# Reshaping a nanobody against a methyltransferase domain

The starting design was a nanobody set against the helices and loops of an N6 adenine-specific DNA methyltransferase N-terminal domain-containing protein from Streptococcaceae. Every structure and binding effect described here was computed, and none was measured.

Target: MNNSKLPIFQSNDINISNEVNMVWSIANTLRGAYRADKYRDVIIPLFVIARLEAALLPTKQSVVEAYAKNQNTPKQVLESISGYKYYNASKFTLKNLLDEPDNIKTNFESYLEGYSNRVQDILKSLNLAPKSI

Starting nanobody: QVQLQESGGGLVQAGGSLRLSCAASGSVSSIIMMGWYRQAPGKQRELLASIDSYGITIYADSVKDRFTISRDNAKNTVYLQINSLKPEDTAVYYCNSAKPDPNFNPLEYWGQGTQVTVSS

Here is the predicted structure of the unmutated complex.
Amino acid sequence: MNNSKLPIFQSNDINISNEVNMVWSIANTLRGAYRADKYRDVIIPLFVIARLEAALLPTKQSVVEAYAKNQNTPKQVLESISGYKYYNASKFTLKNLLDEPDNIKTNFESYLEGYSNRVQDILKSLNLAPKSI
Amino acid sequence: QVQLQESGGGLVQAGGSLRLSCAASGSVSSIIMMGWYRQAPGKQRELLASIDSYGITIYADSVKDRFTISRDNAKNTVYLQINSLKPEDTAVYYCNSAKPDPNFNPLEYWGQGTQVTVSS
């Protein structure tokens, strides 16, 4: 998969950010997997998730490793490692979901389940909780 | 603006194949995905296939074993290969494109459509 391409057709002038392309690609792939016909049902919640992930990325690998070593690690320890009152302990990022588009439904649900409890309430309010998809 | 021109439709016998083309012109550099839809008389328009800037494709379950979407970036064109055609595939086939909007609403553009008629 070529993750460096922004528009569907090549041009000398690229006007769309990589984050926008990523969110739209995930949204389109998810609507196929969930049989949704409209981009907007998924696109706005995904931009919210992308902002949360961006804040966590610098420390995410350390959180994932700590959780993998001991799945009983206290939540406060994982929060201290993340630097926020929330974290994501799954191995997935939004970008790497696109590496396996045929598995995107399962992998996206695993990704969402990796968020700490404080984020789960936000996901429910956006209709993105794993059981509400 | 984006303009889409479909071609390649026509009359074909059941079991036959067609290759539909959709040439994009205008502000094509910002298109991030394109798709094919169809609409039979009295029915709602239904999504058949799409392709995005990462090359990821999706298909409706009803056509996934018979239809293939592809692209030719040099010609700003996407294709829909439609095989093993049945009379129920008779419809007007539309090309669609999407561009991101700063307010997160899609800007969609539609072609005029190309008729596919499958005789028994």

Numbering runs sequentially along each chain, not by an antibody scheme. The nanobody's CDR1 met target W24, N28 and residues near the N-terminus. CDR2 lay along the target's N21–T29 stretch and reached L98 and P101, while CDR3 touched residues including W24, Y39, I43, I44 and F47. Each variant was made from, and compared with, the best design so far, called the reference. All mutations were in the nanobody.

## Y54→L

Y54 in CDR2 rested against target N21, M22, S25 and L98. With leucine there, predicted binding improved, and this variant became the reference. L54 kept contact with target N21 and S25, and nanobody D52 nestled against S25. A compact hydrophobic side chain may fit this helix face better than a broad ring.

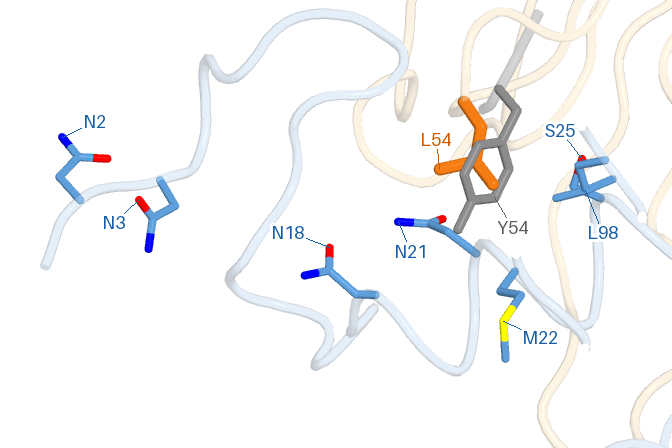
Y54→L beside target N21, M22, S25 and L98, with the old side chain gray, the new one orange and target residues blue. Here and below, any dashes link polar atoms that lie close in one sampled model; the discussion ignores those that don't recur across predictions.

## S29→Y and I58→Q

S29 in CDR1 touched target S11, and I58 in CDR2 leaned on target N28 and T29. Together, these mutations were predicted to be very damaging. The model could not place the variant reliably, so neither the added ring nor the polar amide could be singled out.

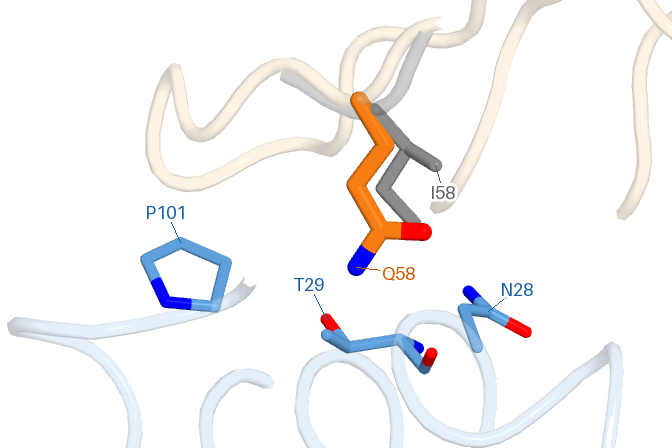
I58→Q near target N28, T29 and P101, overlaid on the reference pose.

## P100→L and F104→N

In CDR3, P100 lay against target W24, and F104 against target I44 and F47. Predicted affinity decreased sharply, and no dependable pose emerged. Asparagine is a poor match for a greasy patch, and removing proline may loosen the loop; either could have contributed.

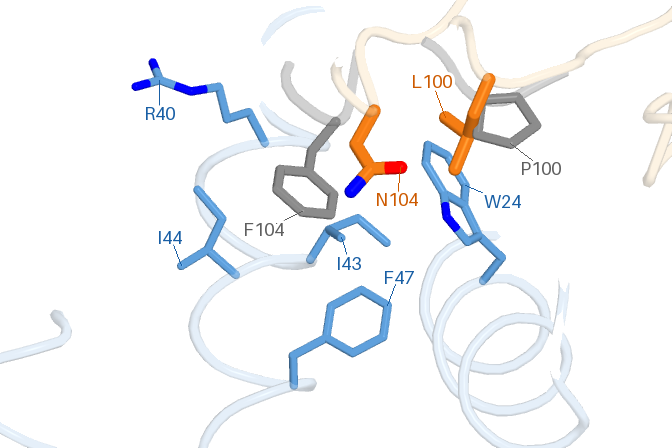
P100→L and F104→N near target W24, I43, I44 and F47, overlaid on the reference pose.

## N103→F and P106→I

Also in CDR3, N103 grazed target R40, while P106 sat against target W24. This variant was less likely to bind, by the model. Its placement was uncertain, though larger hydrophobic side chains may have crowded the loop.

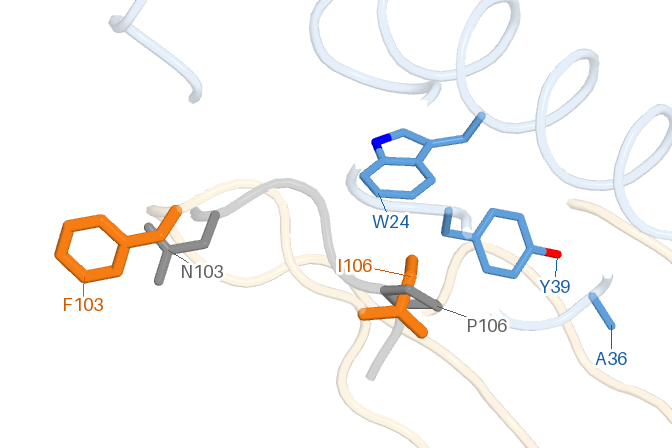
N103→F and P106→I with target W24, A36 and Y39.

## S50→D

S50 in CDR2 only brushed target R31. Aspartate was predicted to be harmful here. An acid beside an arginine might seem attractive, but the model offered no trustworthy pose to explain the loss.

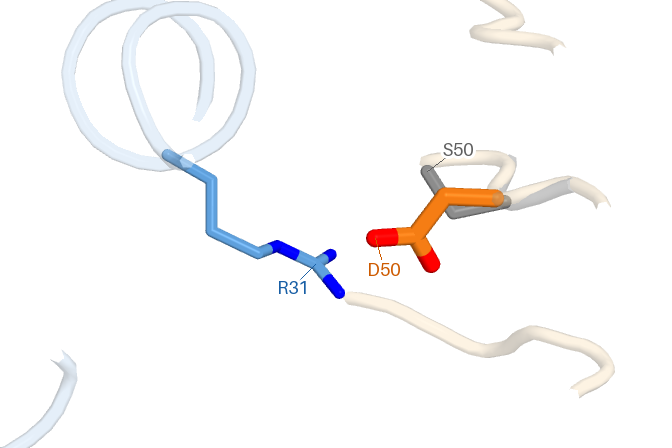
S50→D near target R31, overlaid on the reference pose.

## M33→I and P106→A

M33 in CDR1 made only glancing contact with target N28 and R31, and P106 in CDR3 touched target W24. Predicted binding improved greatly, making this the new reference. I33 settled against target N28 and Y39, while A106 kept the W24 contact. Branched isoleucine may fill that space more firmly than flexible methionine, although the gain belonged to the pair.

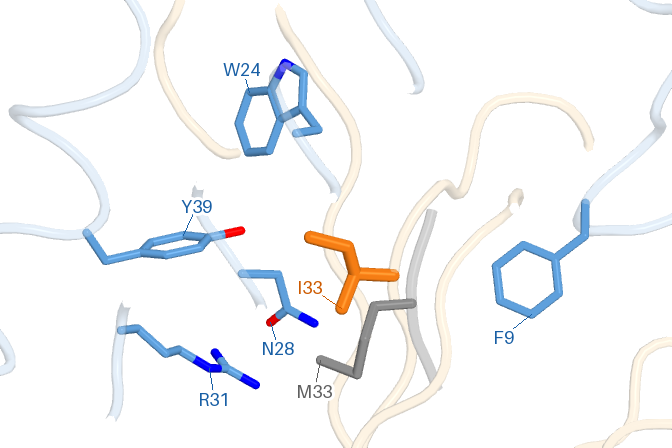
M33→I among target W24, N28, R31 and Y39.

## I32→L, I33→A and S50→L

In CDR1, I32 touched target W24, and I33 touched target N28 and Y39; S50 in CDR2 now hydrogen-bonded to N28. The combination was predicted to be highly damaging, and no convincing pose was found. Alanine offers less surface, and leucine cannot replace serine's hydroxyl, so several contacts may have weakened at once.

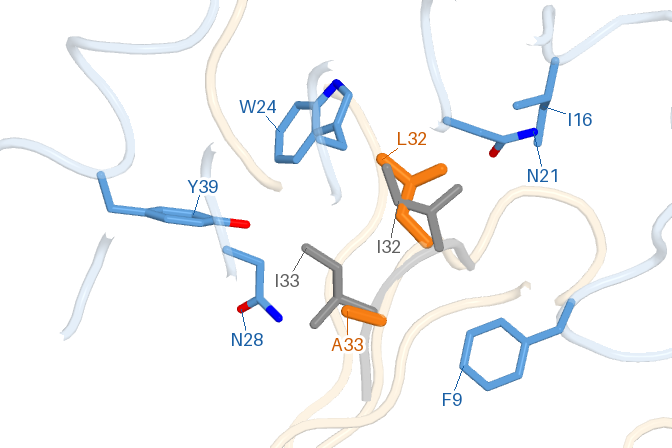
I32→L and I33→A near target W24, N28 and Y39, overlaid on the reference pose.

## S50→D and S53→A

These CDR2 serines hydrogen-bonded to the target helix, S50 to N28 and S53 to N21. Predicted affinity decreased steeply. The nanobody sat in a different pose, with D50 forming a salt bridge to target R51 and A53 touching target L126. Disturbing both polar anchors may have dislodged it, and the new contacts apparently did not compensate.

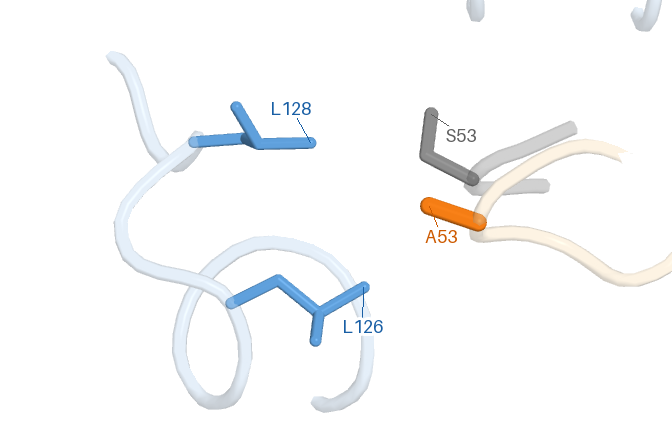
S53→A near target L126 and L128, with the earlier nanobody overlaid on the variant's pose.

## S29→D, I31→L and L54→V

In CDR1, S29 touched target L6 and I31 touched target F9, while L54 in CDR2 lay over target N21 and S25. By the model, this variant was far less likely to bind, and its position was unresolved. A charge beside a leucine, or valine's shorter reach, could have mattered, but neither was isolated.

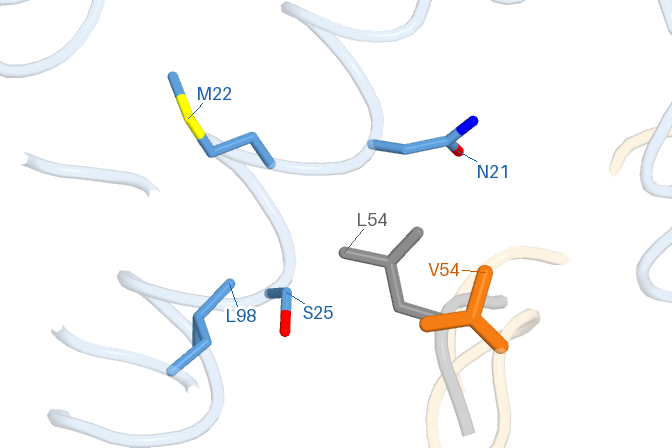
L54→V near target N21, M22, S25 and L98, overlaid on the reference pose.

## I58→K

I58 in CDR2 rested on target T29. Lysine reduced predicted binding. The nanobody shifted, bringing K58 against target G32 and adding contacts with target A33 and Y34. However, I33 left target Y39, S50 lost its hydrogen bond to target N28, and framework Y37 lost one to target R31. Those losses probably outweighed the gains.

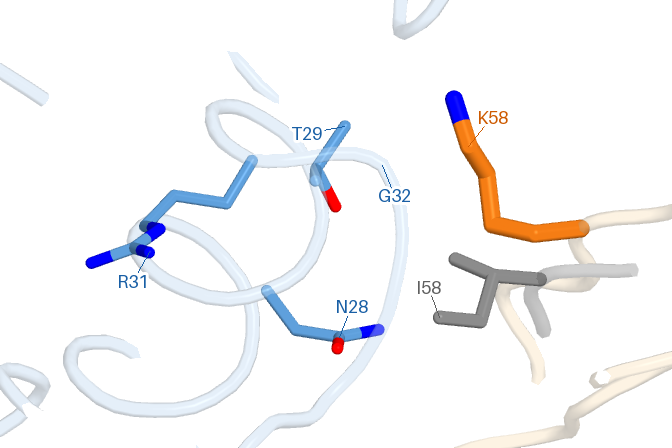
I58→K beside target N28, T29, R31 and G32.

## S50→D and I58→K

In the reference, S50 hydrogen-bonded to target N28 and I58 touched target T29. This pairing was predicted to be harmful. In a displaced pose, D50 bonded to N28 and formed a salt bridge with target R31. K58 reached the N28 backbone but lay close to R31's positive charge. That likely repulsion, with I33 again leaving target Y39 and Y37 losing its bond to R31, may explain the decline.

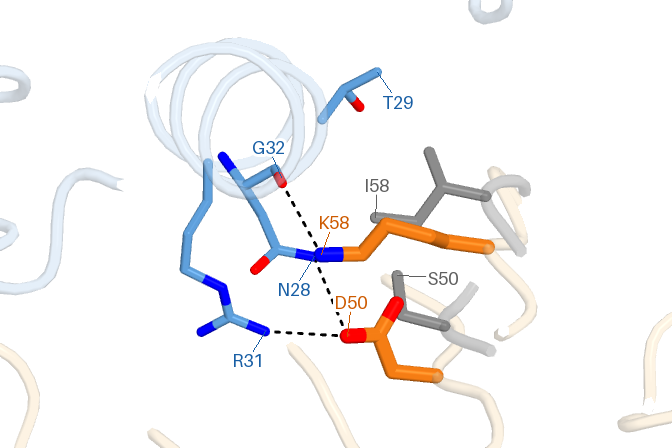
S50→D and I58→K with target N28, T29, R31 and G32.

## P100→S

P100 in CDR3 lay against target W24. With serine, predicted affinity decreased. S100 still touched W24, but nanobody I33 lost target Y39. Proline's rigid, nonpolar ring may both suit the tryptophan and hold the neighboring loops in place.

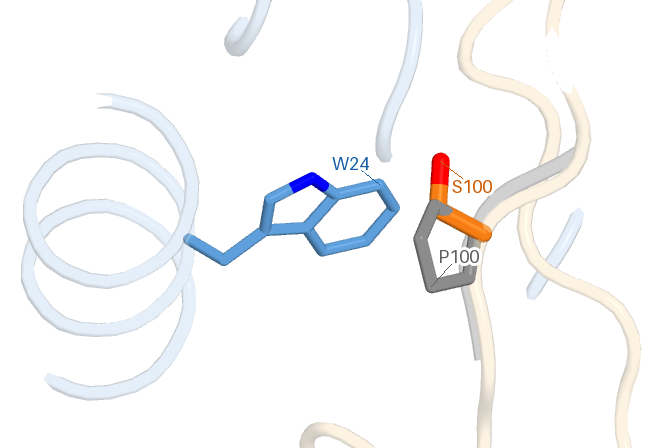
P100→S beside target W24, with the earlier nanobody overlaid on the variant's pose.

## I32→A and M34→Y

In CDR1, I32 contacted target W24 and M34 contacted target F9. Predicted binding was greatly reduced. The nanobody moved, and neither new residue held a consistent contact with the target. I33 also lost target Y39, and framework R71 lost F9. Alanine may have been too small, tyrosine too bulky, or both.

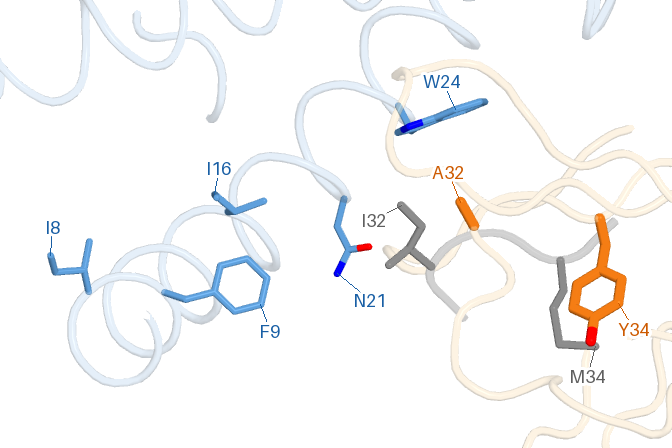
I32→A and M34→Y near target I8, F9, I16 and W24.

## I32→V, D52→S and I58→K

I32 in CDR1 touched target W24. In CDR2, D52 both pressed against and hydrogen-bonded to target S25, and I58 touched target T29. This set was predicted to be advantageous and became the reference. V32 and S52 preserved their predecessors' contacts, while K58 lay along T29 and hydrogen-bonded to its backbone. Since lysine alone had lowered predicted binding, the smaller residues at 32 and 52 may have let it settle differently.

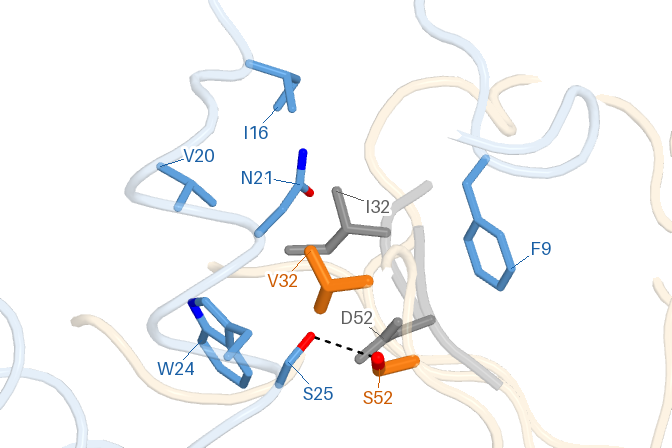
I32→V and D52→S near target V20, N21, W24 and S25.

## S50→D

In the updated reference, S50 still hydrogen-bonded to target N28. This time predicted binding was essentially unchanged, and the reference was retained. D50 kept the bond, and in a shifted pose A106 gained target Y39 while K58 lost its bond to the target T29 backbone. These changes may have cancelled, suggesting that aspartate's cost depended on its surroundings.

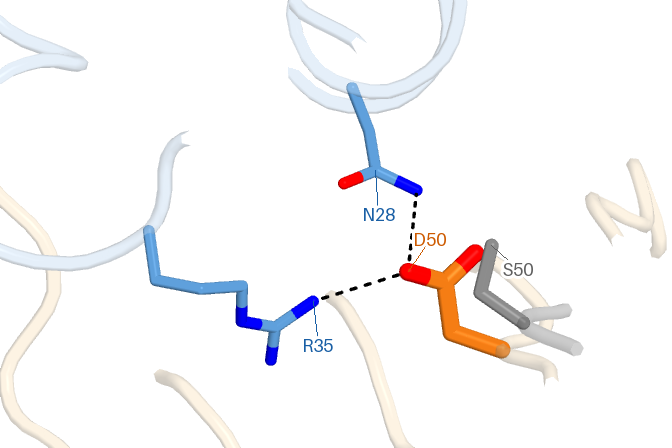
S50→D near target N28 and R35.

## S53→Y and K58→L

In CDR2, S53 hydrogen-bonded to target N21, and K58 to the backbone of target T29. The variant was less likely to bind, by the model. The nanobody slid, leaving Y53 resting on N21 and L58 just skimming target N28, T29 and G32. New contacts with target S25, Y39 and R40 seemingly could not repay the lost hydrogen bonds.

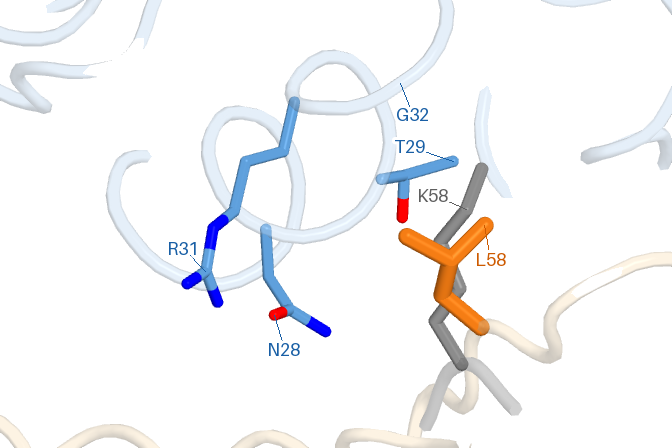
K58→L beside target N28, T29, R31 and G32.

## The resulting design

The best design carried I32→V, M33→I, D52→S, Y54→L, I58→K and P106→A. Its predicted binding was greatly improved over the start, although the modelled interface was only moderately certain.

Final nanobody: QVQLQESGGGLVQAGGSLRLSCAASGSVSSIVIMGWYRQAPGKQRELLASISSLGITKYADSVKDRFTISRDNAKNTVYLQINSLKPEDTAVYYCNSAKPDPNFNALEYWGQGTQVTVSS

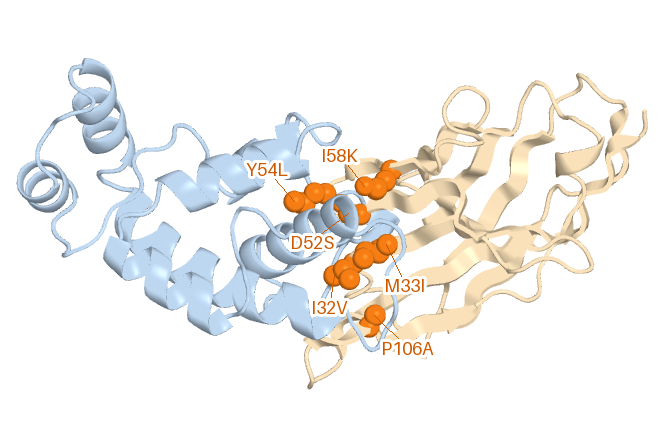
The whole final complex, with the target pale blue, the nanobody pale orange and side chains that differ from the start as orange spheres.

## What this target wants

The predictions favored compact nonpolar side chains around target W24: valine or isoleucine at nanobody position 32, proline at 100, and alanine at 106 alongside isoleucine at 33. That isoleucine also reached target Y39, a contact missing from several variants with reduced predicted binding. Nanobody F104 covered the hydrophobic patch of target I43, I44 and F47.

Along the target helix, the model favored small hydrogen-bonding residues, with nanobody S50, S52 and S53 meeting target N28, S25 and N21, respectively. Leucine suited position 54, and I56 reached target L98 and P101. Lysine at 58 was favored only in company with V32 and S52.

The predictions argued against serine at 100 and gave no reason to choose aspartate at 50, even when it formed a salt bridge. Combinations that cut 32 or 33 to alanine, made 104 polar or removed serine from 53 also fared poorly, though those mutations were never tested alone.